User: The target is an HPt domain-containing protein from Pirellulaceae: MSIDISRSNFTPGRHRMSLQSTHAPPGEQSINWETLKARCIGRIDLVQKALARFQGSLEEDIQELENATKRNDSNDVARIAHRIKGTSLTVSADRLAGFALNLERKAEKSLFDVEESLSEIRDECCRLSEIITQHREESTA

The starting minibinder is: PPFPGDTEEDQAALAKRILAFRDSITQDTPANRLIRFSLSVLAEFVRKGQMPLAEATEVLRRFRAYHAELLAAQ

A model of the two together, with the target as the first chain:
């Protein structure tokens, strides 16, 4: 039956969110490029600087998140998730912001059921890393 | 080495204007966070002579206009 579940979130082609299943809801794009470009007044050099800073911040935040999870520190997990949500919204990384909001809400209660949210965040960070790298290469080519 | 006609005194003055505008943006929204970051980047380009002052002046003007649009839309 369904096999490709582990790869459907990441592989090219269509996310499980094919054109027909949902319109193009805000969460289907990893980055809302029109909003990000508008916030940078259409300047690609500023877009690239913003994305580079975001990527560096995200790497640090993910490491902190893993450490807080290992310590079973739900308050710290919620705090870090809140920060990831904020930095994601700044660059219009709306899908990651949504996953971070979900994690924040769960961790405010407990760490009992956060593993799915953590997995979603890890997968989205991988997608964002590839997307940002490709955008940078296309912009400088 | 900076662009012809651009002096270090004018670079410092423009960087100061850019940062003053950045600091005037106090509402904490995602758009404003990115505008403030971009203004910090612009001020650094100006301070280091990495962008002609005429271009940086136009970029500052566009950020002022964009921010005014955001305020008007509230």
């Amino acid at each position: 039956m369904s096999i490709d579940i582990s790869r459907s979130n990441f592989t090219p082609g269509r996310h499980r969110m094919s054109l027909q299943s949902t319109h193009a809801p805000p969460g289907e794009q990893s980055i809302n490029w029109e909003t990000l470009k508008a916030r940078c007044i259409g300047r690609i050099d500023l877009v690239q600087k913003a994305l580079a800073r975001f990527q560096g911040s995200l790497e640090e935040d993910i490491q902190e998140l893993e450490n807080a999870t290992k310590r079973n520190d739900s308050n710290d997990v919620a705090r870090i998730a809140h920060r990831i949500k904020g930095t994601s919204l700044t660059v219009s990384a709306d899908r990651l912001a949504g996953f971070a909001l979900n994690l924040e809400r769960k961790a405010e209660k407990s760490l009992f059921d956060v593993e799915e949210s953590l997995s979603e965040i890890r997968d989205e960070c991988c997608r964002l890393s590839e997307i940002i790298t490709q955008h940078r290469e296309e912009s400088t080519a | 080495p900076p662009f012809p006609g651009d002096t270090e005194e004018d670079q410092a003055a423009l960087a100061k204007r850019i940062l003053a505008f950045r600091d005037s943006i106090t509402q904490d929204t995602p758009a404003n966070r990115l505008i403030r970051f971009s203004l910090s980047v612009l001020a650094e380009f100006v301070r280091k002579g990495q962008m002609p002052l005429a271009e940086a002046t136009e970029v500052l003007r566009r950020f002022r206009a964009y921010h005014a649009e955001l305020l008007a839309a509230q």

Where do they meet?

Advisor: The binder's second and third helices cover the target's Ala38 to Arg53 region, including loop residues Ile41 and Arg43, and reach Leu89. Every structure and binding verdict here is computed, not measured.

User: Binder Ala31 rests against target Arg39. Is A31E predicted to be neutral for binding?

Advisor: No, it's highly detrimental. Glu31 keeps the contact and adds a salt bridge to Arg39, so the contacts don't explain the loss.

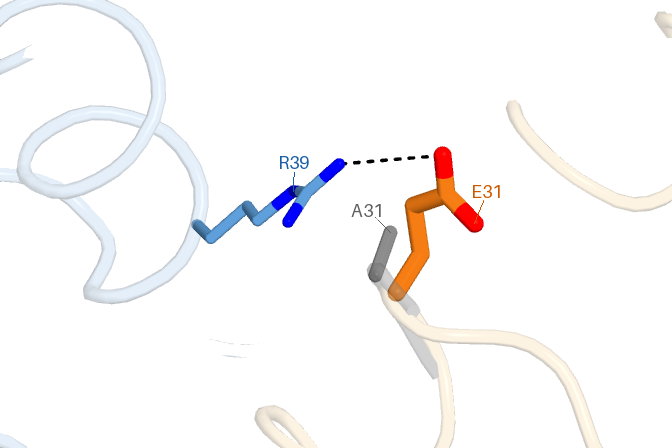
A31E beside target Arg39, with the old side chain gray, the new one orange and the target blue. Only one of the repeated predictions is pictured each time, with dashes for its possible hydrogen bonds; the text goes by what most predictions agree on, which may be fewer bonds.

User: Binder Glu55 forms a salt bridge with target Arg43. Briefly: E55A and predicted binding?

Advisor: It impairs it badly, leaving no reliable docking. Alanine cannot pair with arginine, which suggests the bridge anchors this edge.

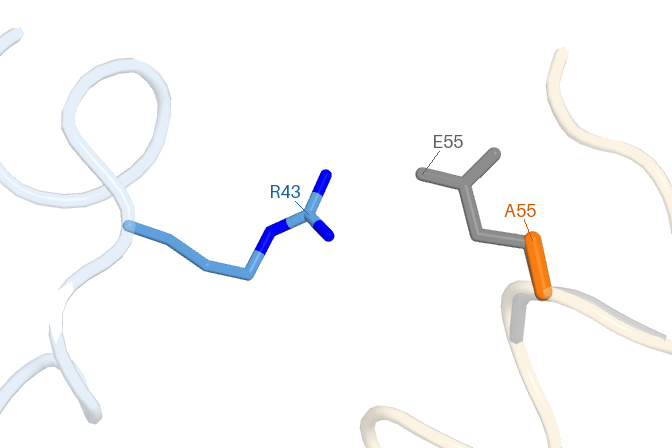
E55A overlaid on the earlier pose, with target Arg43.

User: Binder Phe63 touches target Cys40, Ile41 and Leu46. What does F63K do to predicted affinity?

Advisor: It lowers it sharply, and the binder's placement becomes uncertain. Lysine probably brings an unwelcome charge to a greasy patch.

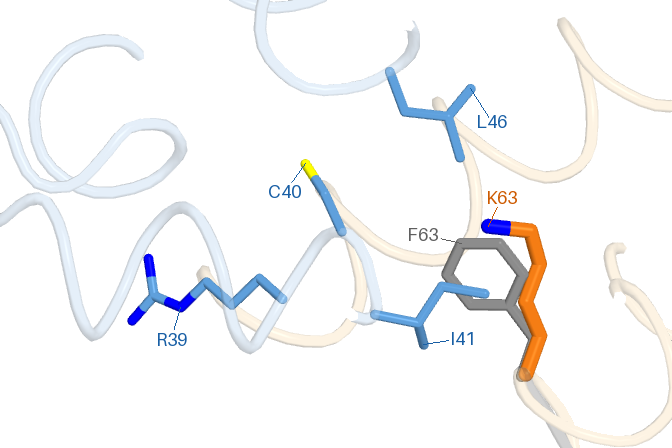
F63K overlaid on the earlier pose, with target Cys40, Ile41 and Leu46.

User: Binder Ala65 has no lasting target contact. Judge A65E: does modelled binding drop?

Advisor: No, it climbs, and A65E joins the baseline. Glu65 makes no lasting contact either. Its charge might complement this arginine-rich site from a distance, but that is conjecture.

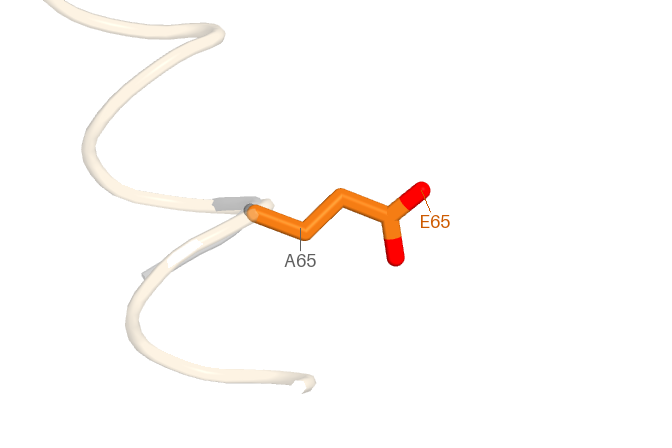
A65E, with no target residue close enough to draw.

User: Binder Phe3 lies in a loop, off the interface. Is F3A predicted to be the better binder?

Advisor: No, far worse, with no dependable pose. Target contacts can't account for this; the ring may support the binder's own fold.

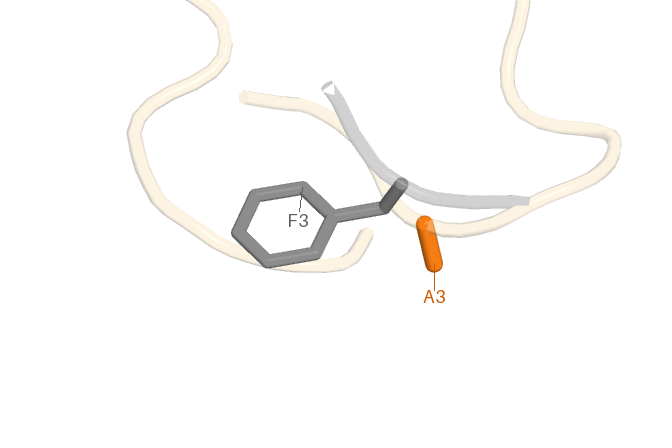
F3A overlaid on the earlier pose, with no target residue nearby.

User: Binder Asp10, in the first helix, also lacks a steady target contact. Would D10K be worth keeping?

Advisor: No, predicted binding declines steeply. The pose shifts, though Lys10 stays off the interface. Added positive charge may suit this basic site poorly, but no contact shows that.

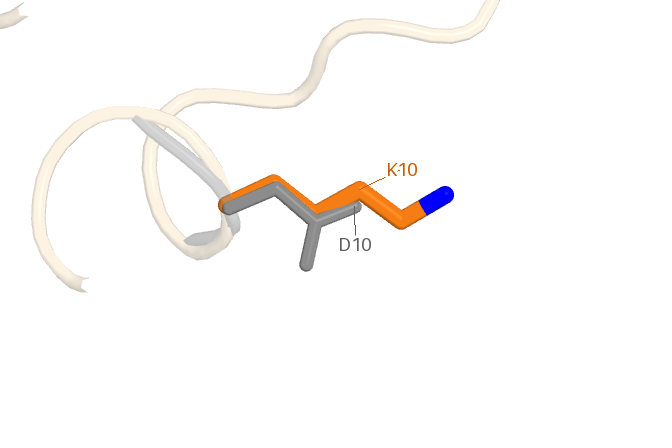
D10K, with the old binder overlaid on the new pose and no target residue nearby.

User: Binder Phe37 lies against target Lys49, Ala50 and Arg53. Is F37Y a neutral change?

Advisor: No, it's predicted to be very harmful, and the docking is doubtful. The added hydroxyl may lack room or a hydrogen-bond partner.

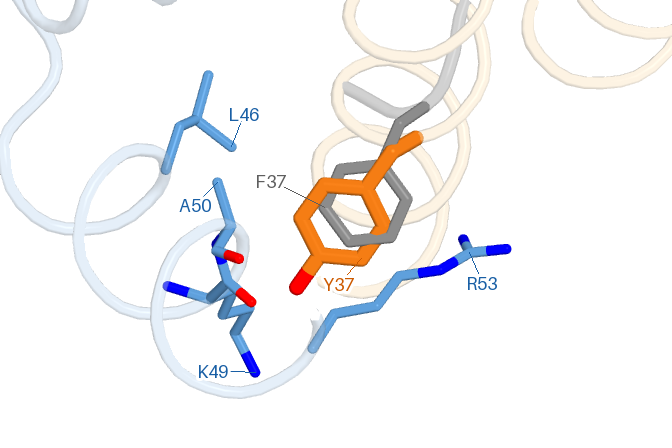
F37Y with target Lys49, Ala50 and Arg53.

User: Binder Arg33 grazes target Gly86 and Thr90, Leu34 meets Arg39 and Cys40, and Val41 meets Leu46 and Lys49. How does R33L+L34E+V41E affect modelled binding?

Advisor: It weakens it greatly, and no trustworthy pose emerges. Two charges replacing hydrophobic contacts could be costly, though no swap can be blamed individually.

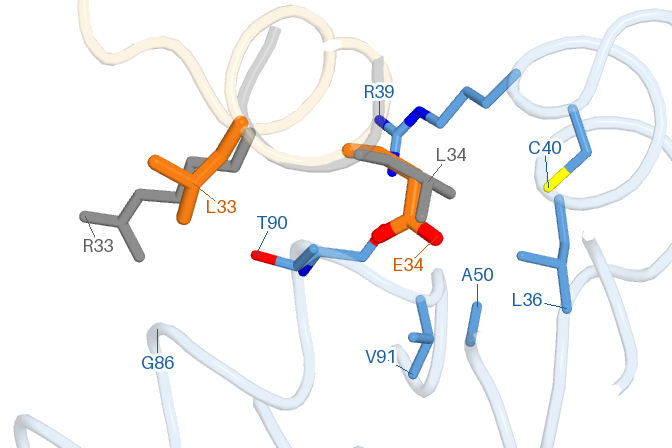
L34E and R33L overlaid on the earlier pose, with target Arg39, Cys40, Gly86 and Thr90.

User: Binder Pro30 touches target Leu89, Ala31 touches Arg39, and Tyr66 covers Ala38, Arg39 and Ile41. What does P30I+A31D+Y66T do to expected affinity?

Advisor: It falls a long way, with the arrangement unresolved. Losing tyrosine's broad ring may matter, as may another acid at 31, but the effects are entangled.

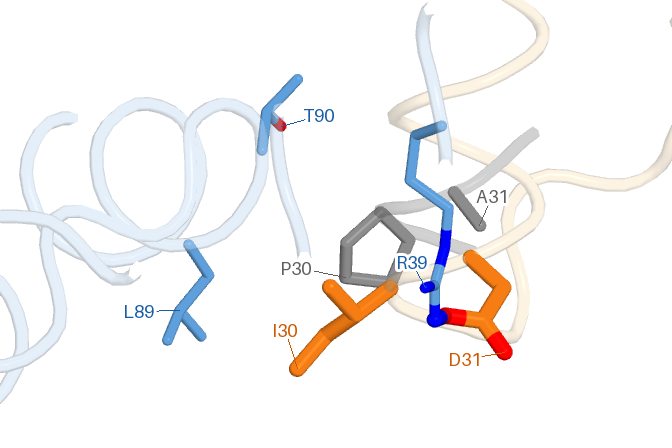
P30I and A31D with target Arg39, Leu89 and Thr90.

User: Take binder Arg33 by target Gly86 and Thr90, Phe37 against Lys49, Ala50 and Arg53, and Glu55 paired with Arg43. Does predicted binding drop with R33L+F37N+E55K?

Advisor: Yes, heavily, and the binder finds no convincing position. Plausibly, asparagine covers too little surface while lysine repels Arg43.

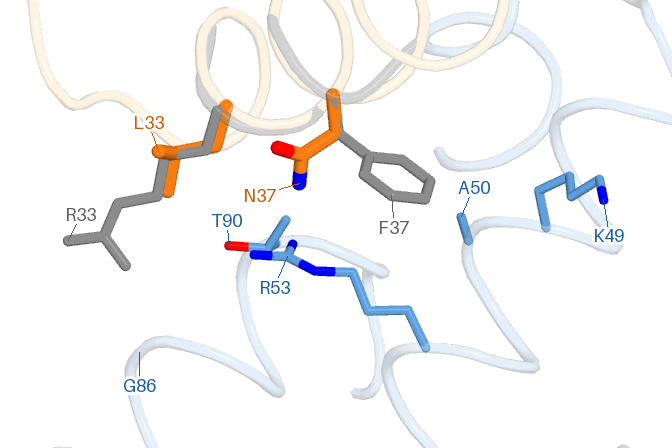
F37N and R33L overlaid on the earlier pose, with target Lys49, Arg53 and Thr90.

User: Binder Leu34 contacts target Arg39 and Cys40, Ser38 contacts Leu46, and Phe63 contacts Cys40, Ile41 and Leu46. Is L34M+S38P+F63V predicted to bind better?

Advisor: No, much worse, without a credible pose. Proline could disrupt the second helix and valine could leave a cavity; neither is tested alone.

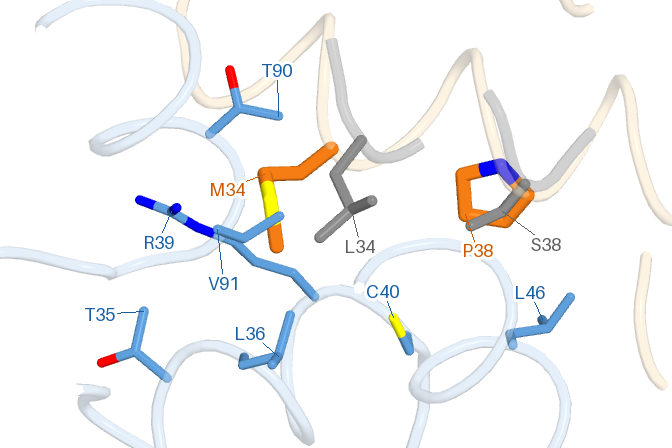
L34M and S38P overlaid on the earlier pose, with target Arg39, Cys40 and Leu46.

User: Binder Ser38 sits against target Leu46. Would S38V alone be worth adopting?

Advisor: No, computed binding declines markedly. Val38 still touches Leu46, while binder Val41 loses its contact there. Valine branches right beside the backbone, which may fit this helical position poorly.

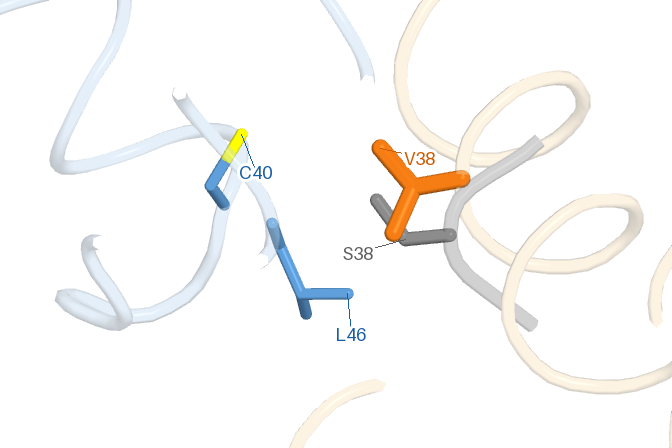
S38V with target Cys40 and Leu46.

User: Binder Phe45 touches target Lys49, while Gln50 and Glu58 have no steady target contacts. Is F45W+Q50T+E58D neutral?

Advisor: No, it's predicted to be beneficial, and all three join A65E in the baseline. Trp45 spans target Asp45, Leu46 and Lys49, while Thr50 and Asp58 stay off the interface. Binder Arg62 now lies near target Arg43, a potentially repulsive pairing. The larger ring is a plausible source of the gain, but no variant isolates it.

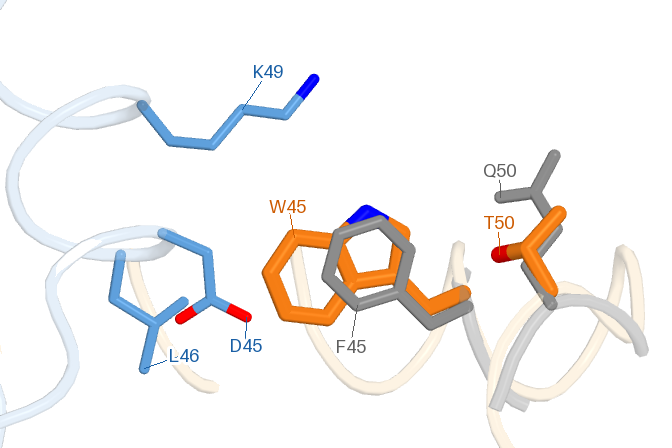
F45W and Q50T with target Asp45, Leu46 and Lys49.

User: Binder Pro30 meets target Leu89, Glu55 bridges to Arg43, and Phe63 covers Cys40, Ile41 and Leu46. Briefly: P30S+E55L+F63V and predicted binding?

Advisor: It suffers severely, and the docking is unreliable. Losing the bridge and the ring together probably contributes.

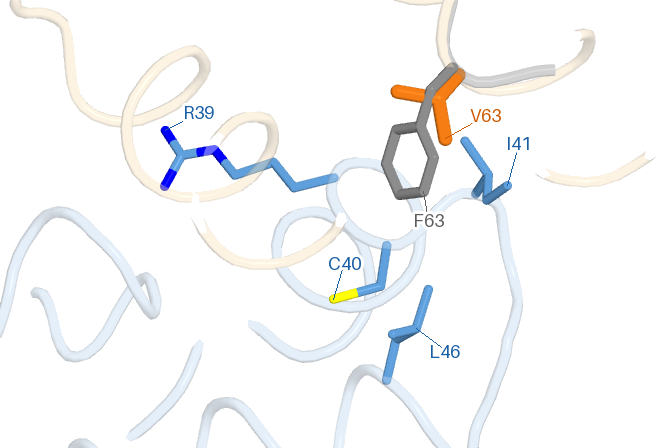
F63V overlaid on the earlier pose, with target Cys40, Ile41 and Leu46.

User: Binder Ser38 touches target Leu46, with Glu55 and Phe63 placed as before. What does S38K+E55T+F63Y do to modelled affinity?

Advisor: It lowers it drastically, leaving the pose in doubt. The bridging acid is gone, and a charge and a hydroxyl would border a hydrophobic patch. Any of these could be responsible.

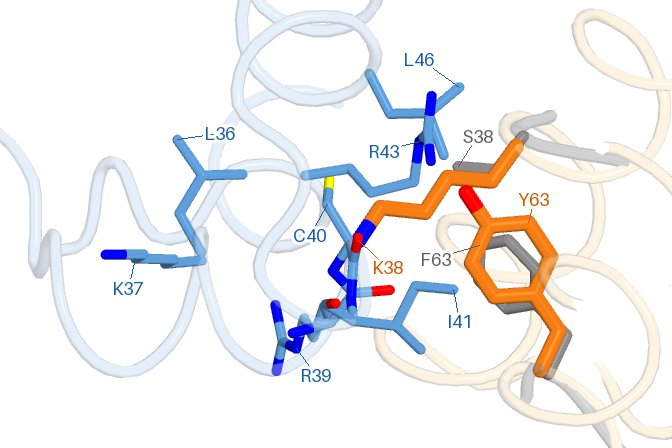
F63Y and S38K overlaid on the earlier pose, with target Cys40, Ile41 and Leu46.

User: Binder Leu34 now touches target Arg39, Cys40 and Thr90, while Glu55 holds Arg43 and Phe63 keeps its patch. Judge L34V+E55L+F63W: does expected binding drop?

Advisor: Yes, considerably, with no settled placement. Valine may fall short and tryptophan may crowd, but the missing salt bridge could be enough.

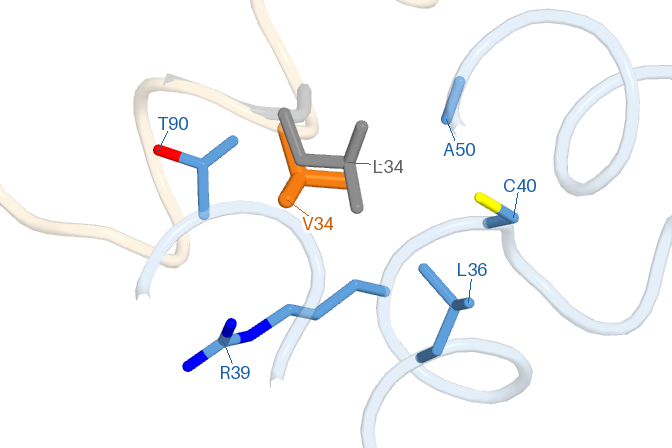
L34V overlaid on the earlier pose, with target Arg39, Cys40 and Thr90.

User: Back to binder Ser38, against target Leu46. Is S38L predicted to be the better binder?

Advisor: No, comparable, so the baseline keeps serine. Leu38 reaches target Cys40 as well as Leu46. Binder Leu34 trades Cys40 for Ala50 and Val59 gains Ile41, but Phe37 loses Ala50 and Val41 loses Leu46. The gains and losses may cancel. That last loss also occurs with S38V, so it can't alone explain valine's result; leucine may simply suit the helix better.

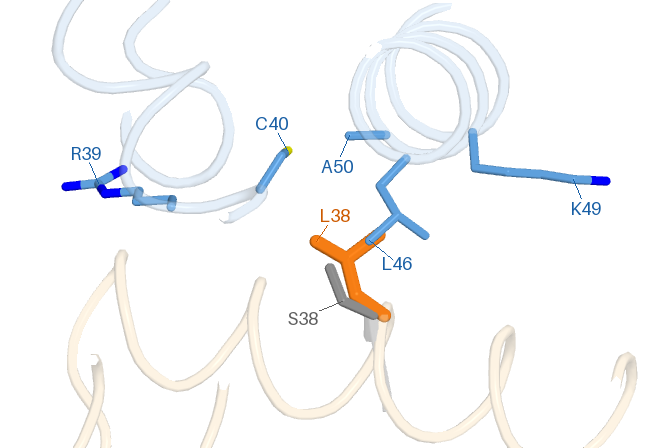
S38L with target Cys40, Leu46 and Ala50.

User: Binder Pro30 rests on target Leu89. Would P30E be worth keeping?

Advisor: No, predicted binding declines greatly, and the pose is uncertain. A charged, flexible side chain probably replaces proline's compact nonpolar ring poorly.

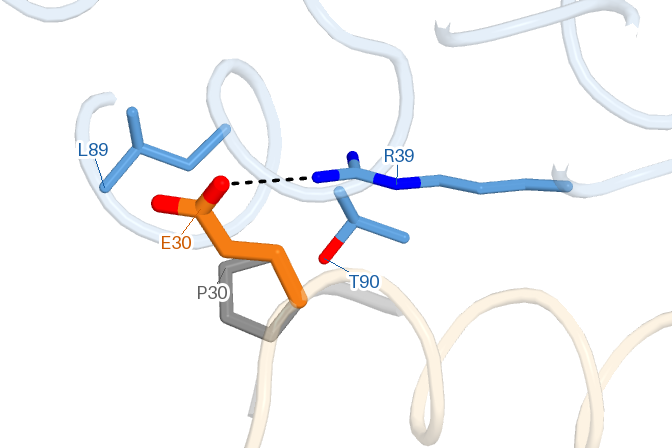
P30E with target Arg39, Leu89 and Thr90.

User: Which design comes out best?

Advisor: The one carrying F45W+Q50T+E58D+A65E, predicted to bind far better than the start, with a confidently modelled interface: PPFPGDTEEDQAALAKRILAFRDSITQDTPANRLIRFSLSVLAEWVRKGTMPLAEATDVLRRFREYHAELLAAQ

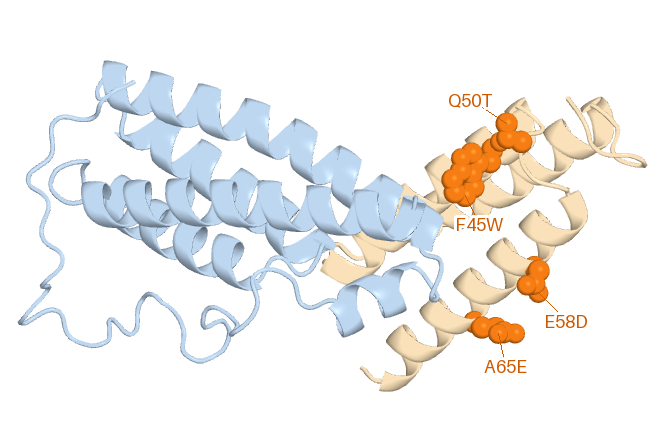
The final complex, with the target pale blue, the binder pale orange and the changed side chains as orange spheres.

User: What does this target want from a binder?

Advisor: The predictions favor a hydrophobic center over the target's Cys40, Ile41 and Leu46, supplied by binder Phe63 along with Leu34 and Val41. Around it, they favor Glu55 pairing with Arg43, phenylalanine at 37 against Lys49, Ala50 and Arg53, proline at 30 against Leu89, and little Ala31 beside Arg39. Position 38 accepts serine or leucine.

The best model also has Trp45 across target Asp45, Leu46 and Lys49, Tyr66 over Ala38, Arg39 and Ile41, and Arg62 hydrogen-bonded to Ile41's backbone, though none is tested singly. Away from the interface, the predictions favor keeping Phe3 and Asp10 and adding Glu65.

They argue against lysine at 63, tyrosine at 37, valine at 38, removing the acid at 55, and glutamate at 30 or 31, even where it offers a new salt bridge.